The starting design is a 117-residue nanobody, modelled against an HTH luxR-type domain-containing protein from Bacillales.

Target sequence: MKSDGKEYGLTKRELEILNLLSQGIRYKTIASKLYLSNGTVRNYASTLYDKLEVKNQEEAVQKARDTGLLS

Starting nanobody: QVQLQESGGGLVQPGGSLRLSCAASGSISSKDPVGWYRQAPGKQREPVAISFPGGNTDYAEPVKGRFTISRDNAQNKVYLQMNSLKPEDTAVYYCWLESERYYSESWGQGTQVTVSS

This is the structural model for those sequences.
């Protein structure tokens, strides 16, 4: 384990969603797996992008690789 | 760890209103998602309203337009204003917080809301 995301203020759920996004799993599937609405997953994604200071999923995944956030 | 205590539940007639409050034992960070879940008899616990860092909110479809979540950072409180209540809103309502600081979820013990004539 390289990092748990605390330096960016990520919660456990936000890191979980980031890991699923990095695997190419679509928002709809994430929502189903976590028993959340699509809108809720979208808001989680927006929140974690803001915390990582990136604009989108591609940048978030790349930053996660660069900083060791992926498990 | 953050301890959560709900209040404001009770019995109300259809069409009525209730305001739920949730008091946190520690600071609620602006980085913490906070919200309300509910569990009706025989059903799984489900999200009702979530307030995200940055100000975005999400509401379960059945409550959109009727319920409003808010937070009072100065008092470490989260609220749920419930208007136009229906019998199908009957459930135990749980305050919920996803603590960035403690890397964990916290749940209140629940408060009963009963909507019946």

Residues are numbered sequentially along each chain, not by an antibody scheme. The nanobody's CDR2 lies along a target helix: Phe52 rests against Asn43 and Tyr44, Pro53 against Thr47, and the backbone of Thr57 hydrogen bonds to Asn43. Its Asp58 bonds to the target's Ser37 and Thr40. From CDR1, Lys31 meets the target's Lys51 and Pro33 touches Thr11. CDR3 covers the target's N-terminal stretch, with Glu98 bonding to both Thr11 and Tyr44.

Each candidate adds substitutions to the working design, the best one so far. All structures and effects on binding are computed rather than measured, and may be mistaken.

What happens with K31I/D58N/E98D?

Prediction: Binding is expected to be far weaker, and the model cannot place the nanobody reliably. The binder's Asp58 loses its charge, Glu98 is shortened where it spans the target's Thr11 and Tyr44, and Lys31 becomes a branched hydrophobe beside Lys51. Any of these could be responsible.

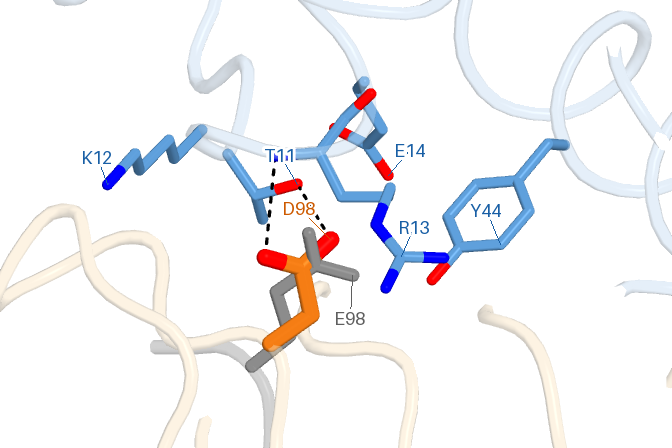
E98D near the target's Thr11, Arg13 and Tyr44, with the old side chain gray, the new one orange and target residues blue. The close-ups each come from a single predicted structure, whose polar contacts are dashed; some don't hold up in repeat predictions, and the text doesn't count them.

How does P53E/T57K/Y103R fare?

Prediction: It scores far below the working design, with no dependable pose. Charges replace the binder's Pro53, which rests on Thr47, and Thr57, whose backbone bonds to Asn43. Arginine also replaces the Tyr103 ring lying against the target's Lys6, Thr11 and Lys12. Repulsion from those lysines is possible, but the effects cannot be separated.

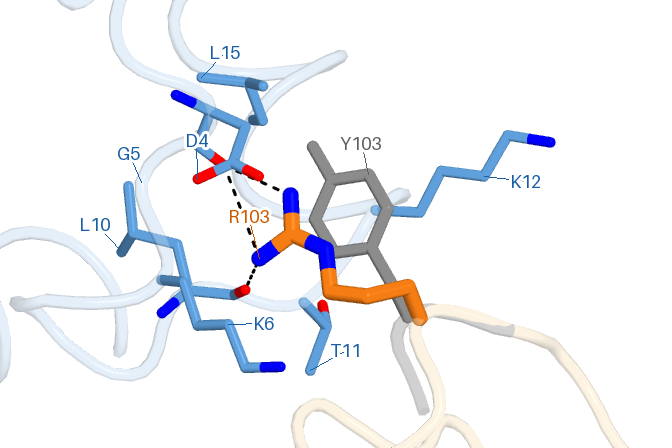
Y103R beside the target's Asp4, Lys6, Thr11 and Lys12.

What does P53R do on its own?

Prediction: This candidate is less likely to bind, by the model. Arginine still lies against the target's Thr47, and the binder even gains contact with Gly39 and Leu10 elsewhere, so the contacts do not explain the decline. Proline's rigidity may help shape CDR2.

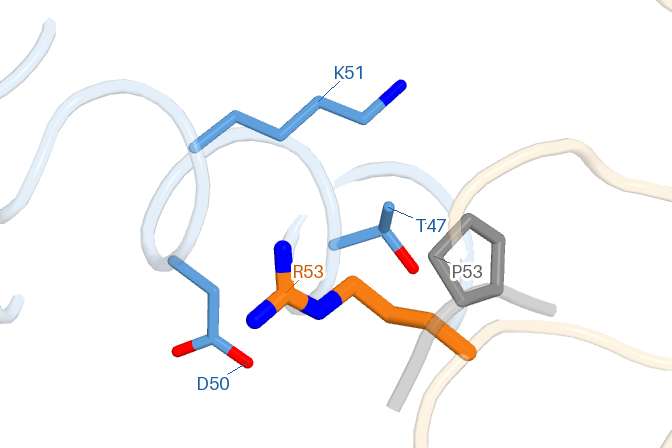
P53R with the target's Thr47, Asp50 and Lys51.

What about N56Y?

Prediction: The substitution is computed to be strongly unfavorable. The binder's Asn56 only grazes the target's Asn43 and Ser46, yet with tyrosine there no convincing complex emerges. A broad, stiff ring may be hard to fit against this helix.

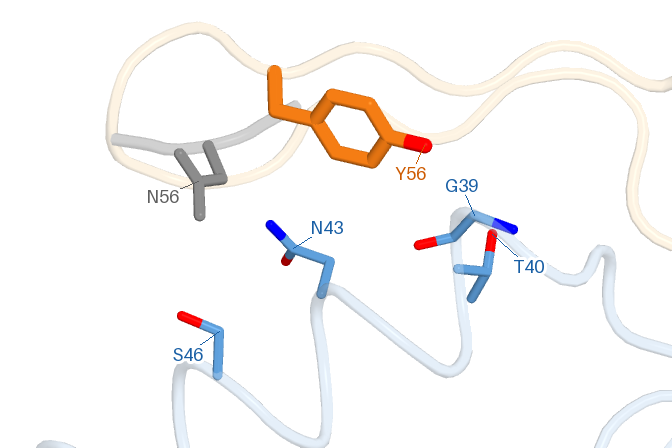
N56Y near the target's Asn43 and Ser46.

Where does D58N/E98D/Y103P land?

Prediction: It lands far below the working design, without a trustworthy pose. The binder's polar contacts at 58 and 98 are altered as in the first candidate, while proline removes the Tyr103 ring and its hydrogen bond to the target's Asp4 backbone. The shared D58N/E98D pair is a suspect, though not an isolated one.

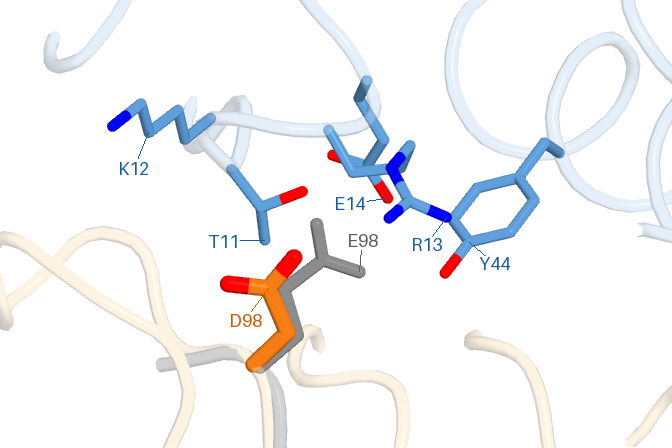
E98D laid onto the earlier design's pose, near the target's Thr11, Arg13 and Tyr44.

How does the model respond to N56K/E100Y/Y103P?

Prediction: Binding is computed to be stronger, and this becomes the working design. Where Asn56 hardly reached the target, Lys56 lies along Ser46 and Thr47 and forms a salt bridge with Asp50. A slim, flexible chain with a positive tip plausibly suits this spot better than the tyrosine tried earlier.

The binder's Tyr100 keeps the Gly9 contact that glutamate made and adds Thr11, while Asp58 gains contact with Gly39. Pro103 gives up the old tyrosine's contacts except for a faint brush with Lys12. The salt bridge is an appealing explanation, but the gain belongs to the three substitutions together.

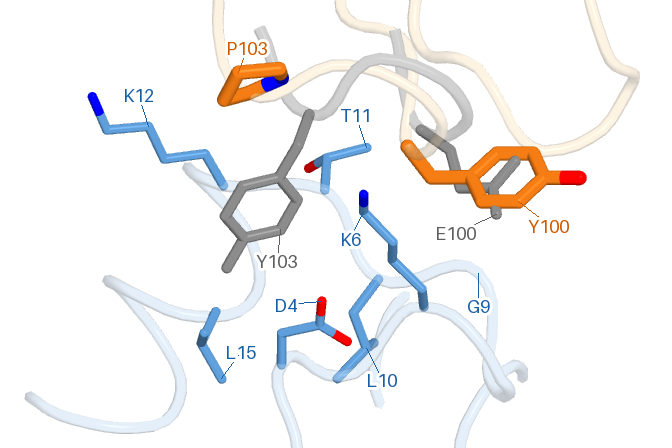
E100Y and Y103P near the target's Lys6, Gly9, Thr11 and Lys12.

What is the effect of E98D alone?

Prediction: Predicted binding is weaker, so Glu98 stays. Aspartate keeps the hydrogen bonds to the target's Thr11 and Tyr44 but no longer touches Arg13 or bonds to its backbone. The binder's Lys56 also shifts from Thr47 toward Asn43. Since the charge is unchanged, glutamate's extra reach seems to matter.

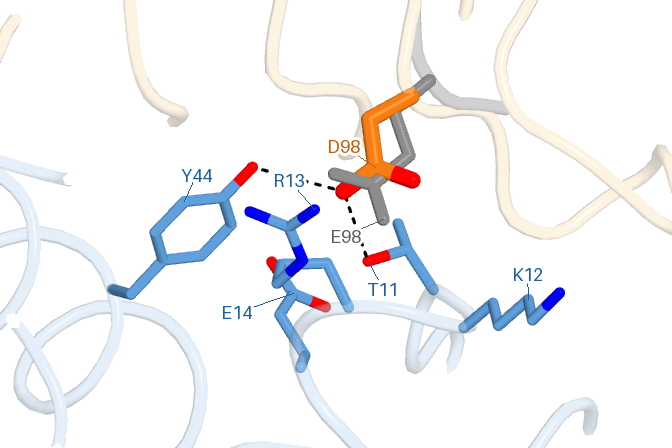
E98D with the target's Thr11, Arg13 and Tyr44.

What comes of P33N?

Prediction: The candidate scores above the working design and takes its place. Proline simply rested on the target's Thr11, whereas Asn33 hydrogen bonds to Glu14. An amide can donate a bond to a carboxylate, which proline cannot, and that probably helps.

There are trades nearby. The binder's Glu98 settles against Tyr44 but loses its bonds to Thr11 and the Arg13 backbone, and Phe52 loses a contact with Thr40. Those particular links are evidently dispensable in this setting.

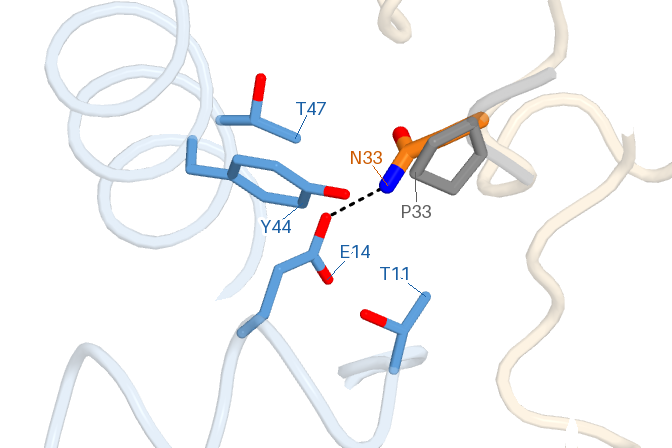
P33N near the target's Thr11, Glu14 and Tyr44.

How does K31F/D58H/Y100M compare?

Prediction: It is much less likely to bind, by the model, which finds no reliable placement. Histidine puts a ring where the binder's small, charged Asp58 bonds to Ser37 and Thr40. The contacts of Lys31 with the target's Lys51 and of Tyr100 with Gly9 are disturbed too, so the cause stays open.

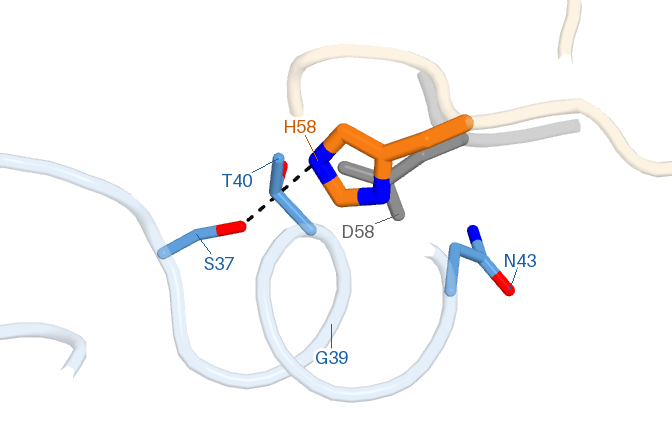
D58H beside the target's Ser37, Gly39 and Thr40.

What follows from N33P/K56N/D58N?

Prediction: Expected binding is far weaker, and the pose is uncertain. Two of these substitutions restore starting residues, removing the side chains that reach the target's Glu14 and Asp50. The third neutralizes the binder's Asp58. The result fits a role for these polar contacts without ranking them.

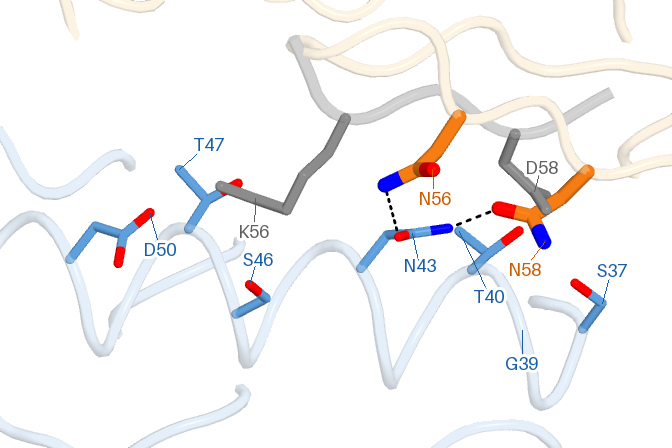
D58N and K56N along the target's Ser37, Thr40, Ser46 and Asp50.

And F52L/K56G/P103L?

Prediction: This combination is computed to be very unfavorable, with no credible pose. Leucine replaces the binder's flat ring against Asn43 and Tyr44, and glycine leaves nothing to pair with the target's Asp50. Pro103 has little contact to lose, though replacing it could alter the shape of CDR3.

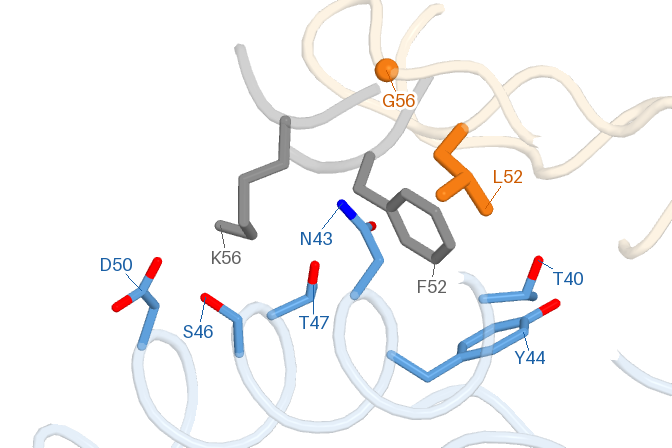
F52L and K56G facing the target's Asn43, Tyr44 and Asp50.

What does the model make of F52Y/T57S/D58L?

Prediction: The candidate scores far below the working design and cannot be docked with confidence. On the binder, F52Y adds a hydroxyl and T57S removes a methyl from a residue that bonds through its backbone. D58L is the most drastic chemically, since leucine cannot make aspartate's hydrogen bonds to the target's Ser37 and Thr40. The milder changes may contribute as well.

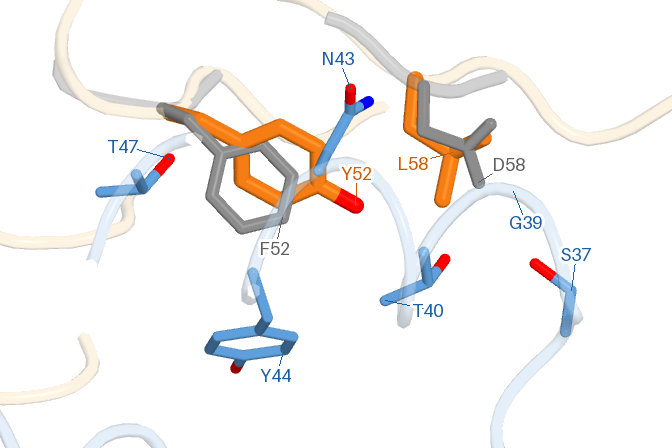
D58L and F52Y laid onto the earlier design's pose, near the target's Ser37, Thr40, Asn43 and Tyr44.

What happens with D58A/Y100H/P103S?

Prediction: Modelled binding is much weaker. A pose survives, and in it the binder's Ala58 still touches Thr40 but loses the hydrogen bonds to Ser37 and Thr40 and the contact with Gly39. His100 stays on Gly9, Ser103 skims Lys12 as proline did, and the binder's Arg101 gains a backbone bond to Lys6. The visible losses cluster at position 58, making it the likeliest cause.

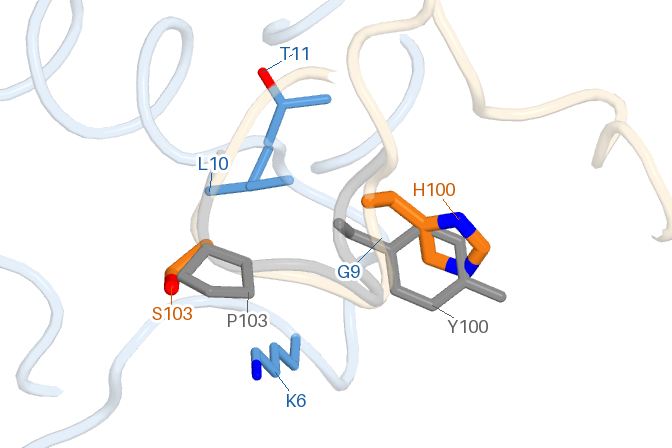
Y100H and P103S near the target's Lys6, Gly9 and Thr11.

How does K31T/D58N/E98D turn out?

Prediction: It is far less likely to bind, by the model. The binder's Thr31 keeps the backbone bond to Lys51 but no longer packs against it. Asn58 trades its bonds with Ser37 and Thr40 for one with Asn43, and Asp98 leaves Tyr44 and bonds to Thr11. A new contact between the binder's Tyr100 and Lys6 does not compensate. Even near matches in chemistry can redirect hydrogen bonds, though no single substitution can be blamed here.

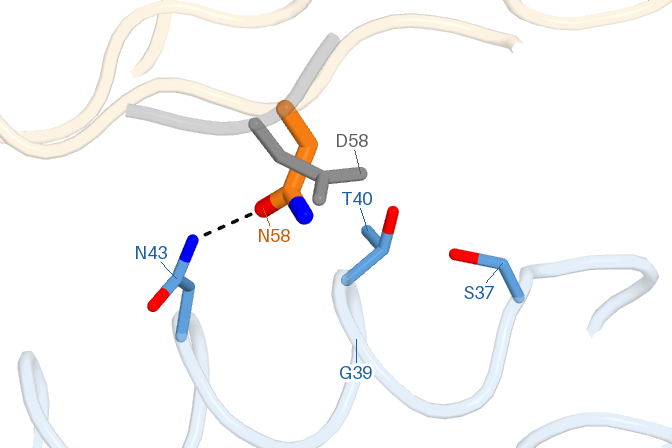
D58N among the target's Ser37, Thr40 and Asn43.

What about F52W by itself?

Prediction: Tryptophan is computed to be strongly unfavorable, leaving no well-defined complex. The binder's Phe52 sits against the target's Asn43 and Tyr44 in the middle of the interface, where a larger double ring may not fit.

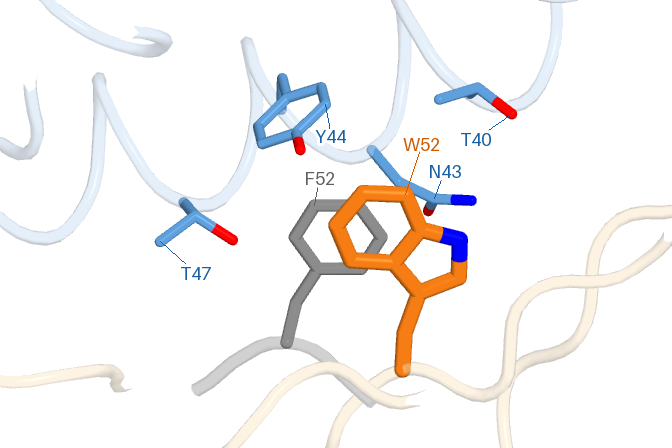
F52W next to the target's Asn43 and Tyr44.

And F52L by itself?

Prediction: Here too, predicted binding is far weaker and the pose unreliable. Leucine is hydrophobic, but smaller and branched, and may cover the target's Asn43 and Tyr44 poorly. Taken with tryptophan, this suggests that the site calls for phenylalanine's particular size and flat shape.

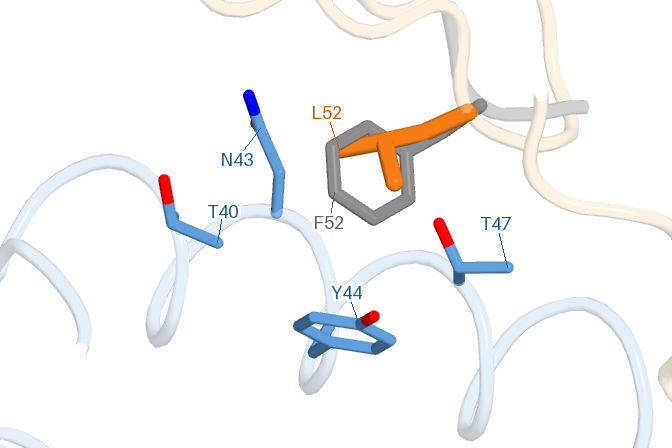
F52L laid onto the earlier design's pose, by the target's Asn43 and Tyr44.

What does Y100F change?

Prediction: It scores about level with the working design, which is kept. The binder's Phe100 rests on the target's Gly9 just as tyrosine does, so the hydroxyl appears to add little.

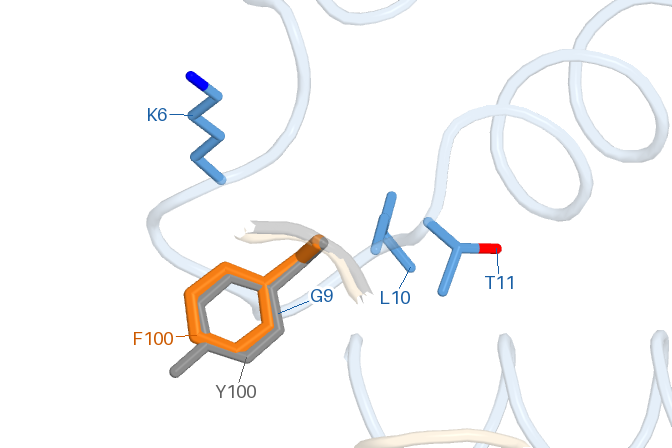
Y100F near the target's Lys6, Gly9 and Thr11.

The best design overall carries P33N/N56K/E100Y/Y103P. Its predicted binding is far stronger than the starting nanobody's, and its interface is modelled with confidence.

Final nanobody: QVQLQESGGGLVQPGGSLRLSCAASGSISSKDNVGWYRQAPGKQREPVAISFPGGKTDYAEPVKGRFTISRDNAQNKVYLQMNSLKPEDTAVYYCWLESYRYPSESWGQGTQVTVSS

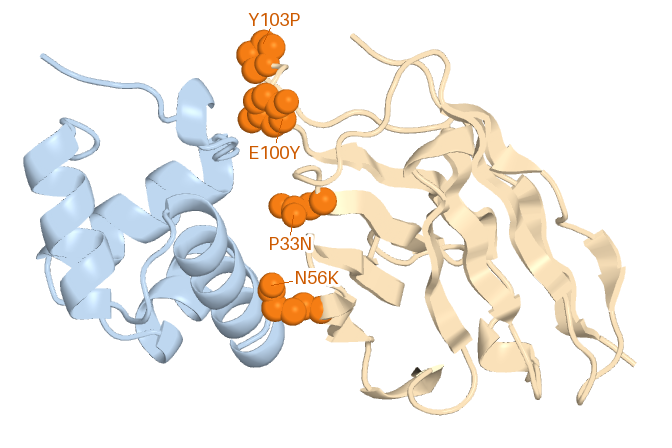
The whole final complex, with the target pale blue, the binder pale orange and the side chains that differ from the start as orange spheres.

The predictions favor a binder that fits closely along the target's helix from Gly39 to Lys51. At the center they favor phenylalanine at binder position 52, against Asn43 and Tyr44, and proline at 53, against Thr47. Backbone hydrogen bonds from binder positions 31 and 57 to Lys51 and Asn43 hold the same helix.

Around that center, the model prefers polar side chains that reach specific partners: Asn33 donating to the target's Glu14, the longer acid Glu98 bonding to Tyr44, Lys56 pairing with Asp50, and Asp58 bonding to Ser37 and Thr40. The evidence at 33 and 98 comes from single substitutions. Lys56 arrives only in company, and Asp58 is never changed alone, although every candidate that replaces it scores far lower. At the edge, tyrosine or phenylalanine at 100 serves equally over Gly9, and position 103 can do with very little contact.

The predictions argue against leucine or tryptophan at 52, arginine at 53, tyrosine at 56 and a shortened acid at 98, and, less directly, against giving up the carboxylate at 58.